Engineer: A phenylalanine in a target loop, ringed by binder side chains, marks this site on UPF0102 protein DFQ01_103282 from Paenibacillus. The binder is a nanobody, numbered sequentially along its chain.

Target: MIRPKRSRIETGRLGEEAAAAYLATAGYRILSRNWRCKAGEMDIAAEHNGTLVIVEVRTRTLGSSSAFGMAVESIDARKAYKVRLVAEAYIQSNKLYNMPVRCDAITVTLAQDGTAADITQLQGVF

Starting nanobody: EVQLVESGGGLVQPGGSLRLSCAASGRTFSIYRMGWFRQAPGKGRELVASINLVNGYIYYPDSVEGRFTISRDNAKRMVYLQMNSLRAEDTAVYYCAAAVSISGYDSEDYWGQGTQVTVSS

Backbone model:
Amino acid sequence: MIRPKRSRIETGRLGEEAAAAYLATAGYRILSRNWRCKAGEMDIAAEHNGTLVIVEVRTRTLGSSSAFGMAVESIDARKAYKVRLVAEAYIQSNKLYNMPVRCDAITVTLAQDGTAADITQLQGVF
Amino acid sequence: EVQLVESGGGLVQPGGSLRLSCAASGRTFSIYRMGWFRQAPGKGRELVASINLVNGYIYYPDSVEGRFTISRDNAKRMVYLQMNSLRAEDTAVYYCAAAVSISGYDSEDYWGQGTQVTVSS
């Protein structure tokens, strides 16, 4: 029996859940998830050692191609700018003016059954 | 560039054990994840264990959970797969794989040539 193929939305949800659990285990305090403003949306906002950490989560599923490493698309200036714009809006909305800010990516690779086969955090890439 | 060399394969009876080794050489400082795949005749490759060398995250699929253990020796640039309670369905060529960070945003895969594991009475 073949498991139904997951949609991109469900894959993203599972990846975000895995990323949030990873951060919590690593000592991050999750402040918000899927926060939205006029400038866009962010996946996770967390606090760690007095730093506000804004996290973009990128998820893929292991396929039959035997790809092993993470499939992280290049982060261009437009994406970095948008991530920072949302981070600034978040700071204003939640009055977090005195915190250093870091913007990270987390890549999640899912197995076919939806469990995380890898989680890699890329700090300060935005 | 990275080269991977597997060893430790062989013929073993059901219920037996084998330990596979993977030696990495070349530009190994950029390796952030290593793992083991297997491929039985006429089937695709499947991941059976991996370890993230940066954060220690380990993964096993259900088919080998509790029987296989991945471990590492960073000083020797080695990764091991301890395979216990072997079954006929574990018969396959086992490949070592490494993921190398190229720029912090991109990665490249490297593969060994494989080592045969045969489980038969």

Analyst: That phenylalanine is target F68, surrounded by binder R33, F37, S50, A97, A99 and D109. Nearby, CDR2 lies along a target strand. Every structure and binding effect here is computed, not measured.

Engineer: What does G104P do in CDR3?

Analyst: The modelled interaction gets weaker. Glycine only grazes target L122, and proline adds just a brush with target M70, while binder Y57 loses its packing on target A117. Proline may restrict the loop for little return.

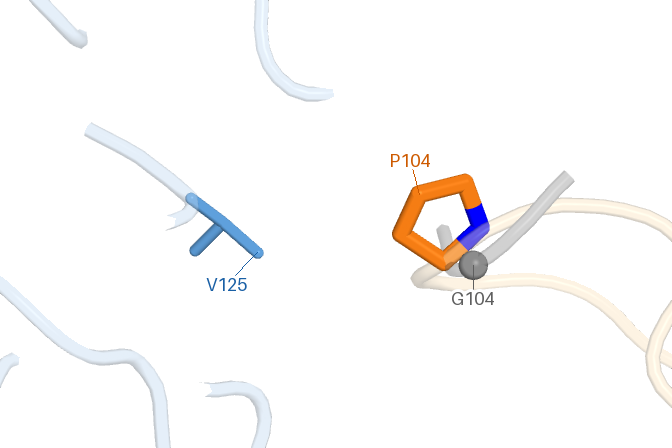
G104P near target V125, with the old side chain gray, the new one orange and target residues blue. Throughout, dashed lines are the polar contacts of just the one model drawn; the description keeps to bonds found in a majority of the models.

Engineer: And N52S, in CDR2?

Analyst: It is strongly disfavored by the calculation, with no reliable pose. Binder N52 hydrogen-bonds to target D118 and T120. Serine is polar too, but probably too short to bridge them.

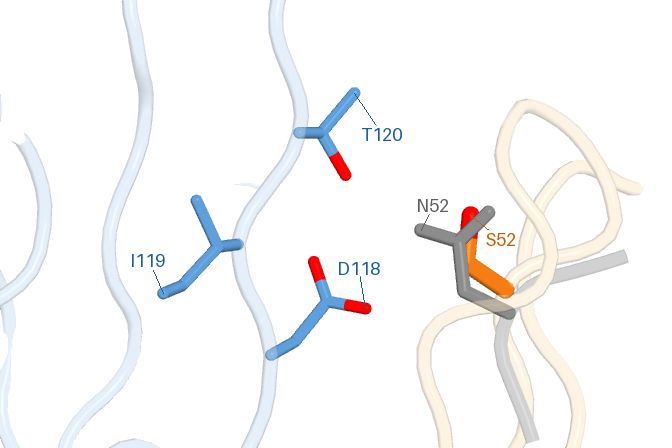
N52S with target D118, I119 and T120.

Engineer: How about N52Q/A97M?

Analyst: The modelled interaction gets much weaker, and the binder's placement is uncertain. Glutamine keeps the amide but may overshoot asparagine's partners, while methionine adds bulk where CDR3's A97 meets target F68. Either could be responsible.

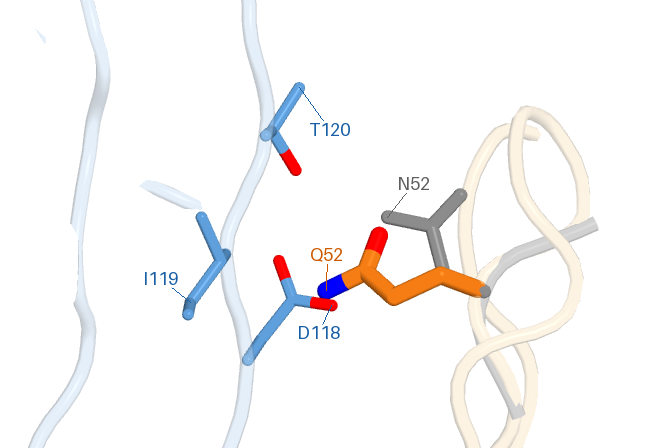
N52Q laid onto the parent's pose, with target D118, I119 and T120.

Engineer: What happens with Y57V in CDR2?

Analyst: The calculation heavily disfavors it and settles on no dependable pose. Tyrosine lies across target A116 through I119 and hydrogen-bonds to the A116 backbone. A short, branched valine presumably cannot cover that stretch.

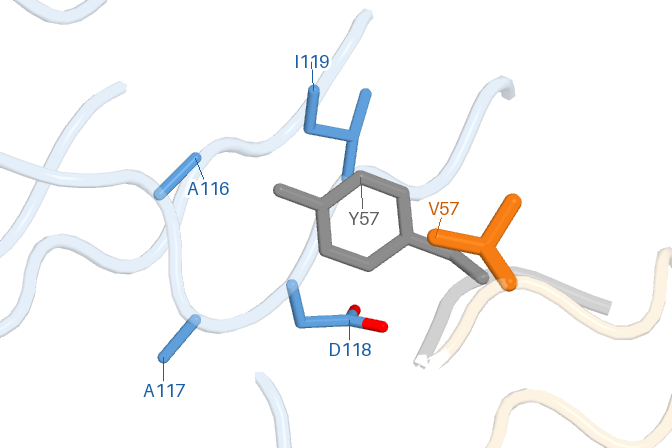
Y57V laid onto the parent's pose, with target A116 through I119.

Engineer: What about D109Y in CDR3?

Analyst: Again the modelled interaction is far weaker, without a credible pose. Aspartate rests against target F68 and hydrogen-bonds to the backbone of F68 and G69. A compact carboxylate suits backbone NH groups, and a bulky ring is unlikely to reproduce that grip.

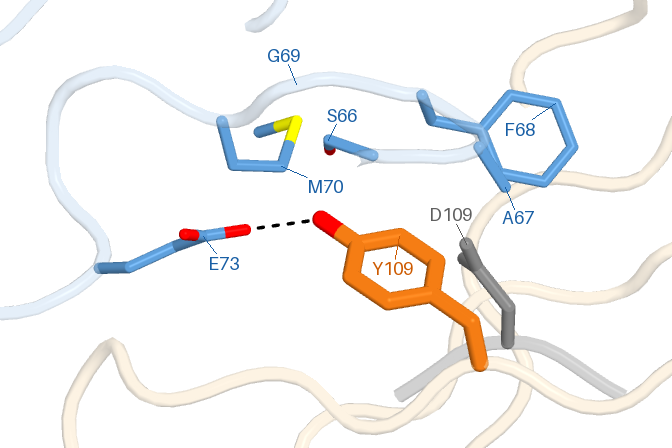
D109Y with target S66 through M70 and E73.

Engineer: And Y105W, in the same loop?

Analyst: This variant is sharply disfavored by the calculation. Tyrosine packs against the hydrophobic target residues I75 and V125, whereas tryptophan yields no trustworthy pose. Its larger ring may not fit there.

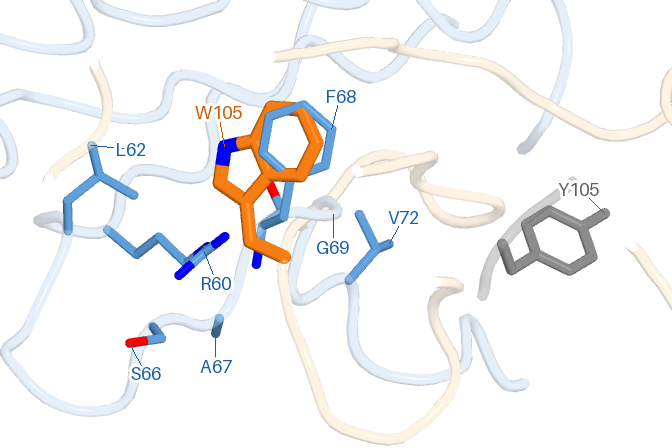
Y105W laid onto the parent's pose, with target R60, L62, S66 through G69 and V72.

Engineer: How does Y105M/S107W fare?

Analyst: The modelled interaction weakens greatly, and no clear pose emerges. Methionine replaces the ring lying on target I75 and V125, while tryptophan goes where serine lightly touches target G69 and M70. Lost packing and crowding are both plausible.

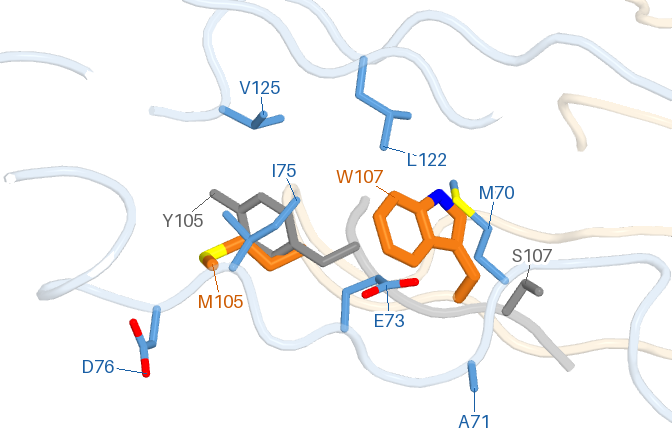
Y105M/S107W with target M70, A71, E73, I75, D76, L122 and V125.

Engineer: What about R33W/A97I?

Analyst: The calculation is strongly against the pair and cannot place the binder reliably. In CDR1, R33 forms a salt bridge with target D118, packs on F68 and hydrogen-bonds to the F68 and A117 backbones. Tryptophan gives up the charge, and isoleucine may crowd target F68, but their effects cannot be separated.

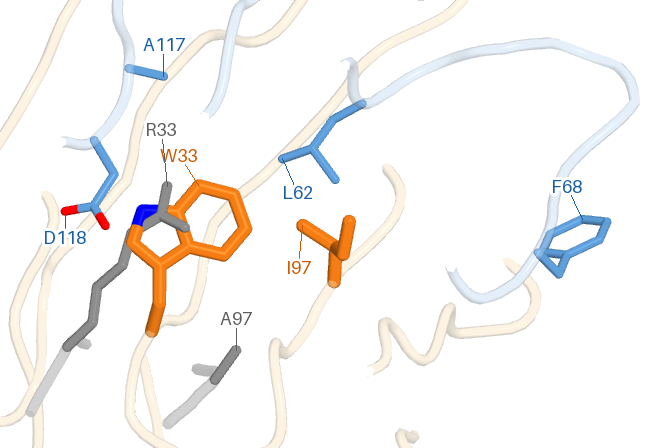
R33W/A97I with target L62, F68, A117 and D118.

Engineer: And Y32S/Y59L?

Analyst: A much weaker modelled interaction results, with the pose unresolved. CDR1's Y32 hydrogen-bonds to the target M70 backbone, and CDR2's Y59 covers target A111, A116 and A117. Serine has less reach and leucine lacks a flat face, so either loss could matter.

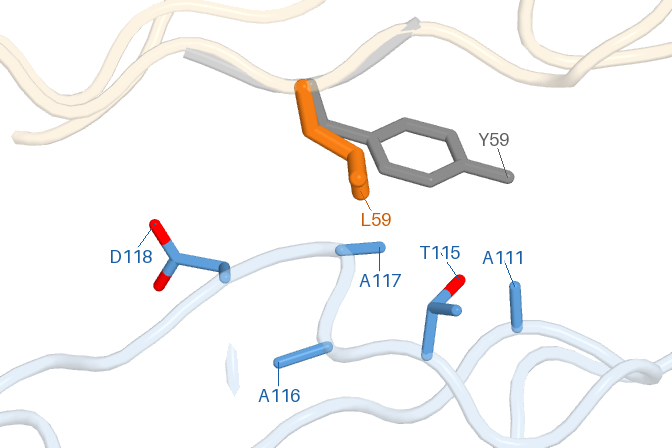
Y59L laid onto the parent's pose, with target A111 and T115 through D118.

Engineer: What does D106E do in CDR3?

Analyst: The modelled interaction gets stronger. Aspartate hardly reaches target V72, but glutamate hydrogen-bonds to target S74. The extra methylene seems to bring the same charge within reach of a partner. This variant becomes the parent.

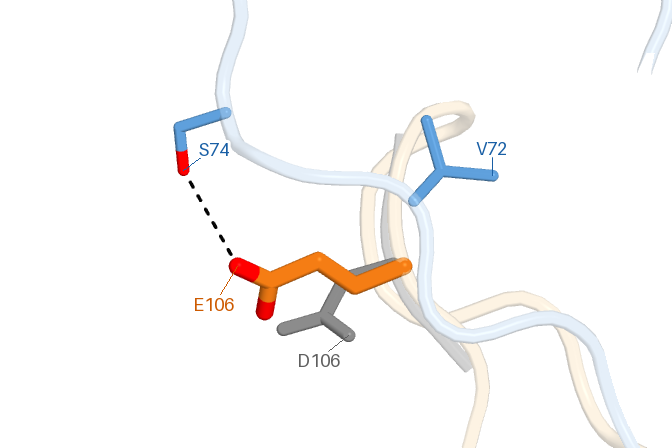
D106E with target V72 and S74.

Engineer: And S101R on that parent?

Analyst: It is favored by the calculation and carried forward. This CDR3 serine has no lasting target contact, whereas arginine hydrogen-bonds to the target M70 backbone and packs on L122. Its long stem and hydrogen-bonding tip plausibly suit that mixed surface.

The loop's other contacts shift too. Binder Y105 gains a backbone-to-backbone hydrogen bond with target V72, and binder S107 trades a hydrogen bond to the target M70 backbone for packing on that residue. Binder E106 loses its bond to target S74, so that bond looks dispensable here.

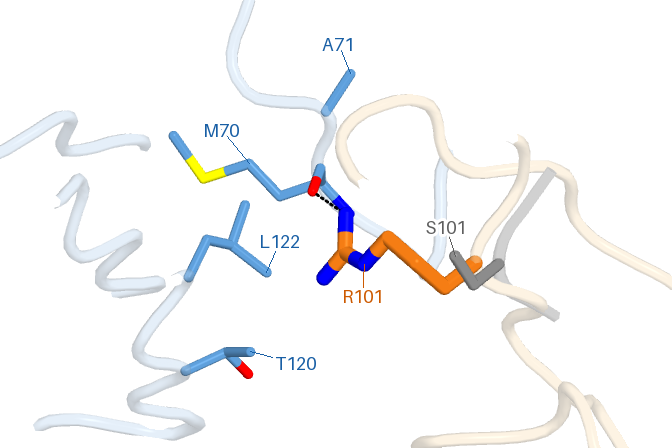
S101R with target M70, A71, T120 and L122.

Engineer: How about Y57F/Y59F?

Analyst: Together they strengthen the modelled interaction, giving a new parent. Binder F57 still lies on target A116, A117 and D118, although the hydrogen bond to A116 and the packing on I119 disappear. Binder F59 keeps target A111 and A117 and adds L62. Given the valine result at 57, the ring appears to matter more than the hydroxyl on this largely nonpolar patch. Neither substitution can take the credit alone.

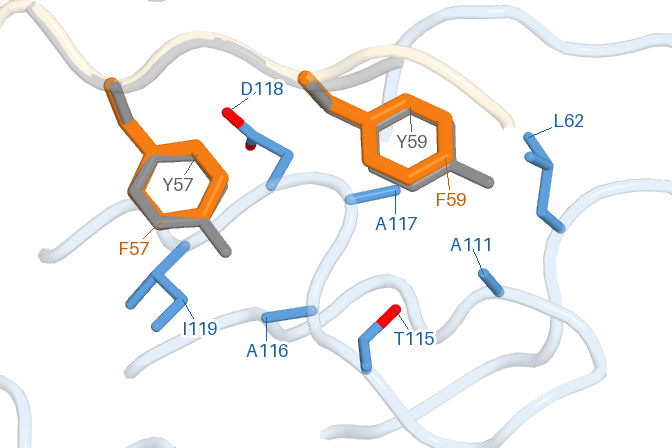
Y57F/Y59F with target L62, A111 and T115 through I119.

Engineer: What comes of Y32W/G104V?

Analyst: The modelled interaction becomes far weaker. Tryptophan packs on target D118 in place of tyrosine's hydrogen bond to the M70 backbone. Valine reaches target I75, L122 and V125, binder F57 regains target I119, and binder Y105 picks up target R58 and A105.

However, binder R33 loses its salt bridge to target D118, while binder R101 loses its hydrogen bond to target M70 and binder S107 its packing there. The added hydrophobic contact apparently cannot repay those losses. The parent stays.

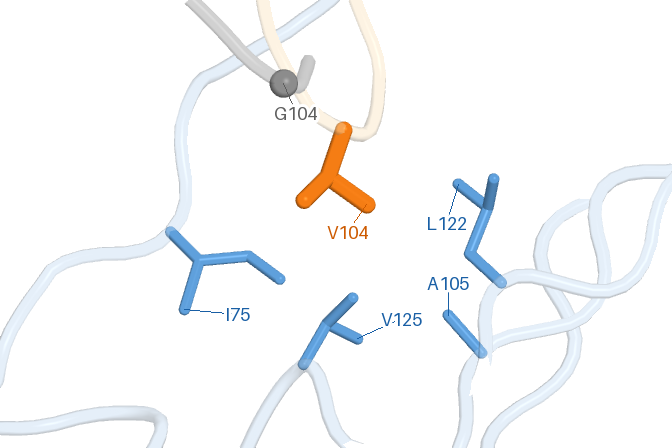
G104V, with the parent laid onto the new pose, beside target I75, A105, L122 and V125.

Engineer: And R33K/R101E?

Analyst: The calculation disfavors this by a wide margin. Lysine keeps the salt bridge to target D118 and the hydrogen bond and packing with F68, and it avoids arginine's closeness to the positive target R60. Glutamate at 101 has no stable contact, giving up target M70 and L122. Binder S107 also leaves target M70, though binder Y105 gains target V125. Suspicion falls on R101E, since a carboxylate cannot donate a hydrogen bond to a backbone carbonyl, but the pair doesn't prove it.

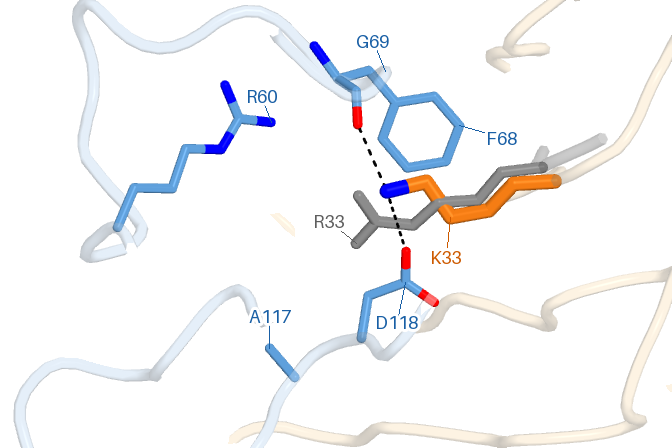
R33K with target R60, F68, G69, A117 and D118.

Engineer: What does A97M do alone?

Analyst: It makes the modelled interaction much weaker, leaving no convincing pose. Alanine's methyl already touches target F68, so methionine probably fills space the ring needs. Bulk here could also explain the earlier variants containing A97M or A97I, which leaves N52Q and R33W individually unjudged.

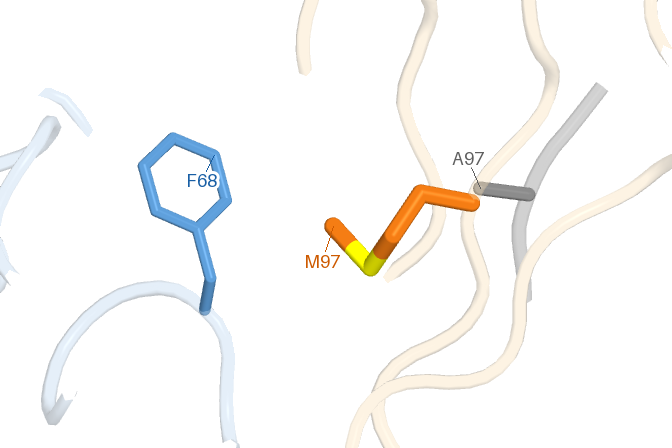
A97M with target F68.

Engineer: And N55V/A99S?

Analyst: They are strongly disfavored by the calculation, and the pose is indeterminate. CDR2's N55 hydrogen-bonds to target Y22 and the I119 backbone, which valine's side chain cannot do. In CDR3, serine puts a hydroxyl where A99 packs on target F68. Either mismatch might account for it.

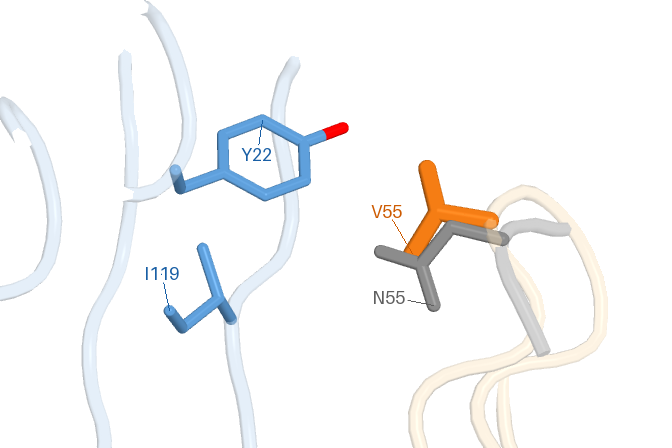
N55V with target Y22 and I119.

Engineer: Which design comes out best overall?

Analyst: The one carrying Y57F/Y59F/S101R/D106E. Its modelled interaction is far stronger than the starting design's, though the predicted interface is only moderately confident.

Its sequence is: EVQLVESGGGLVQPGGSLRLSCAASGRTFSIYRMGWFRQAPGKGRELVASINLVNGFIFYPDSVEGRFTISRDNAKRMVYLQMNSLRAEDTAVYYCAAAVRISGYESEDYWGQGTQVTVSS

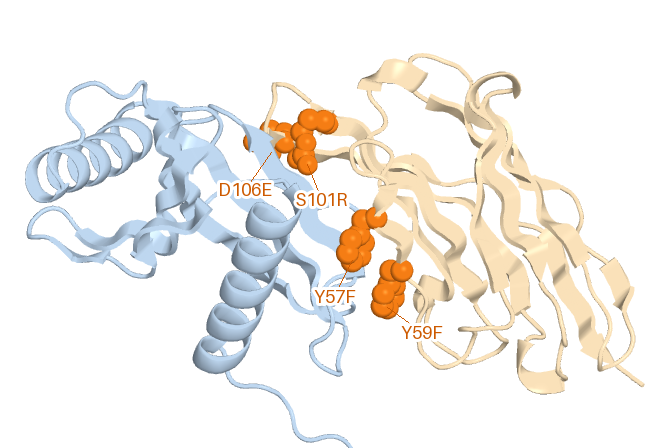
The final complex, with the target pale blue, the binder pale orange and side chains that differ from the start as orange spheres.

Engineer: So what does this target want from a binder?

Analyst: The predictions favor a snug pocket for target F68, with small alanines at binder 97 and probably 99, and D109 holding the target loop's backbone. Along the target strand, they favor N52 for hydrogen bonds and aromatic rings at 57 and 59, where hydroxyls appear unnecessary. A positive residue at 33 and the amide of N55 also look useful, though neither is tested alone.

Around target M70 through I75, they favor the long arginine at binder 101, glutamate at 106, and keeping the tyrosines at 32 and 105. They argue against enlarging 97, 105 or 109, shortening 52 or 57, placing proline at 104, and buying extra hydrophobic packing at the cost of polar links to target D118 and M70.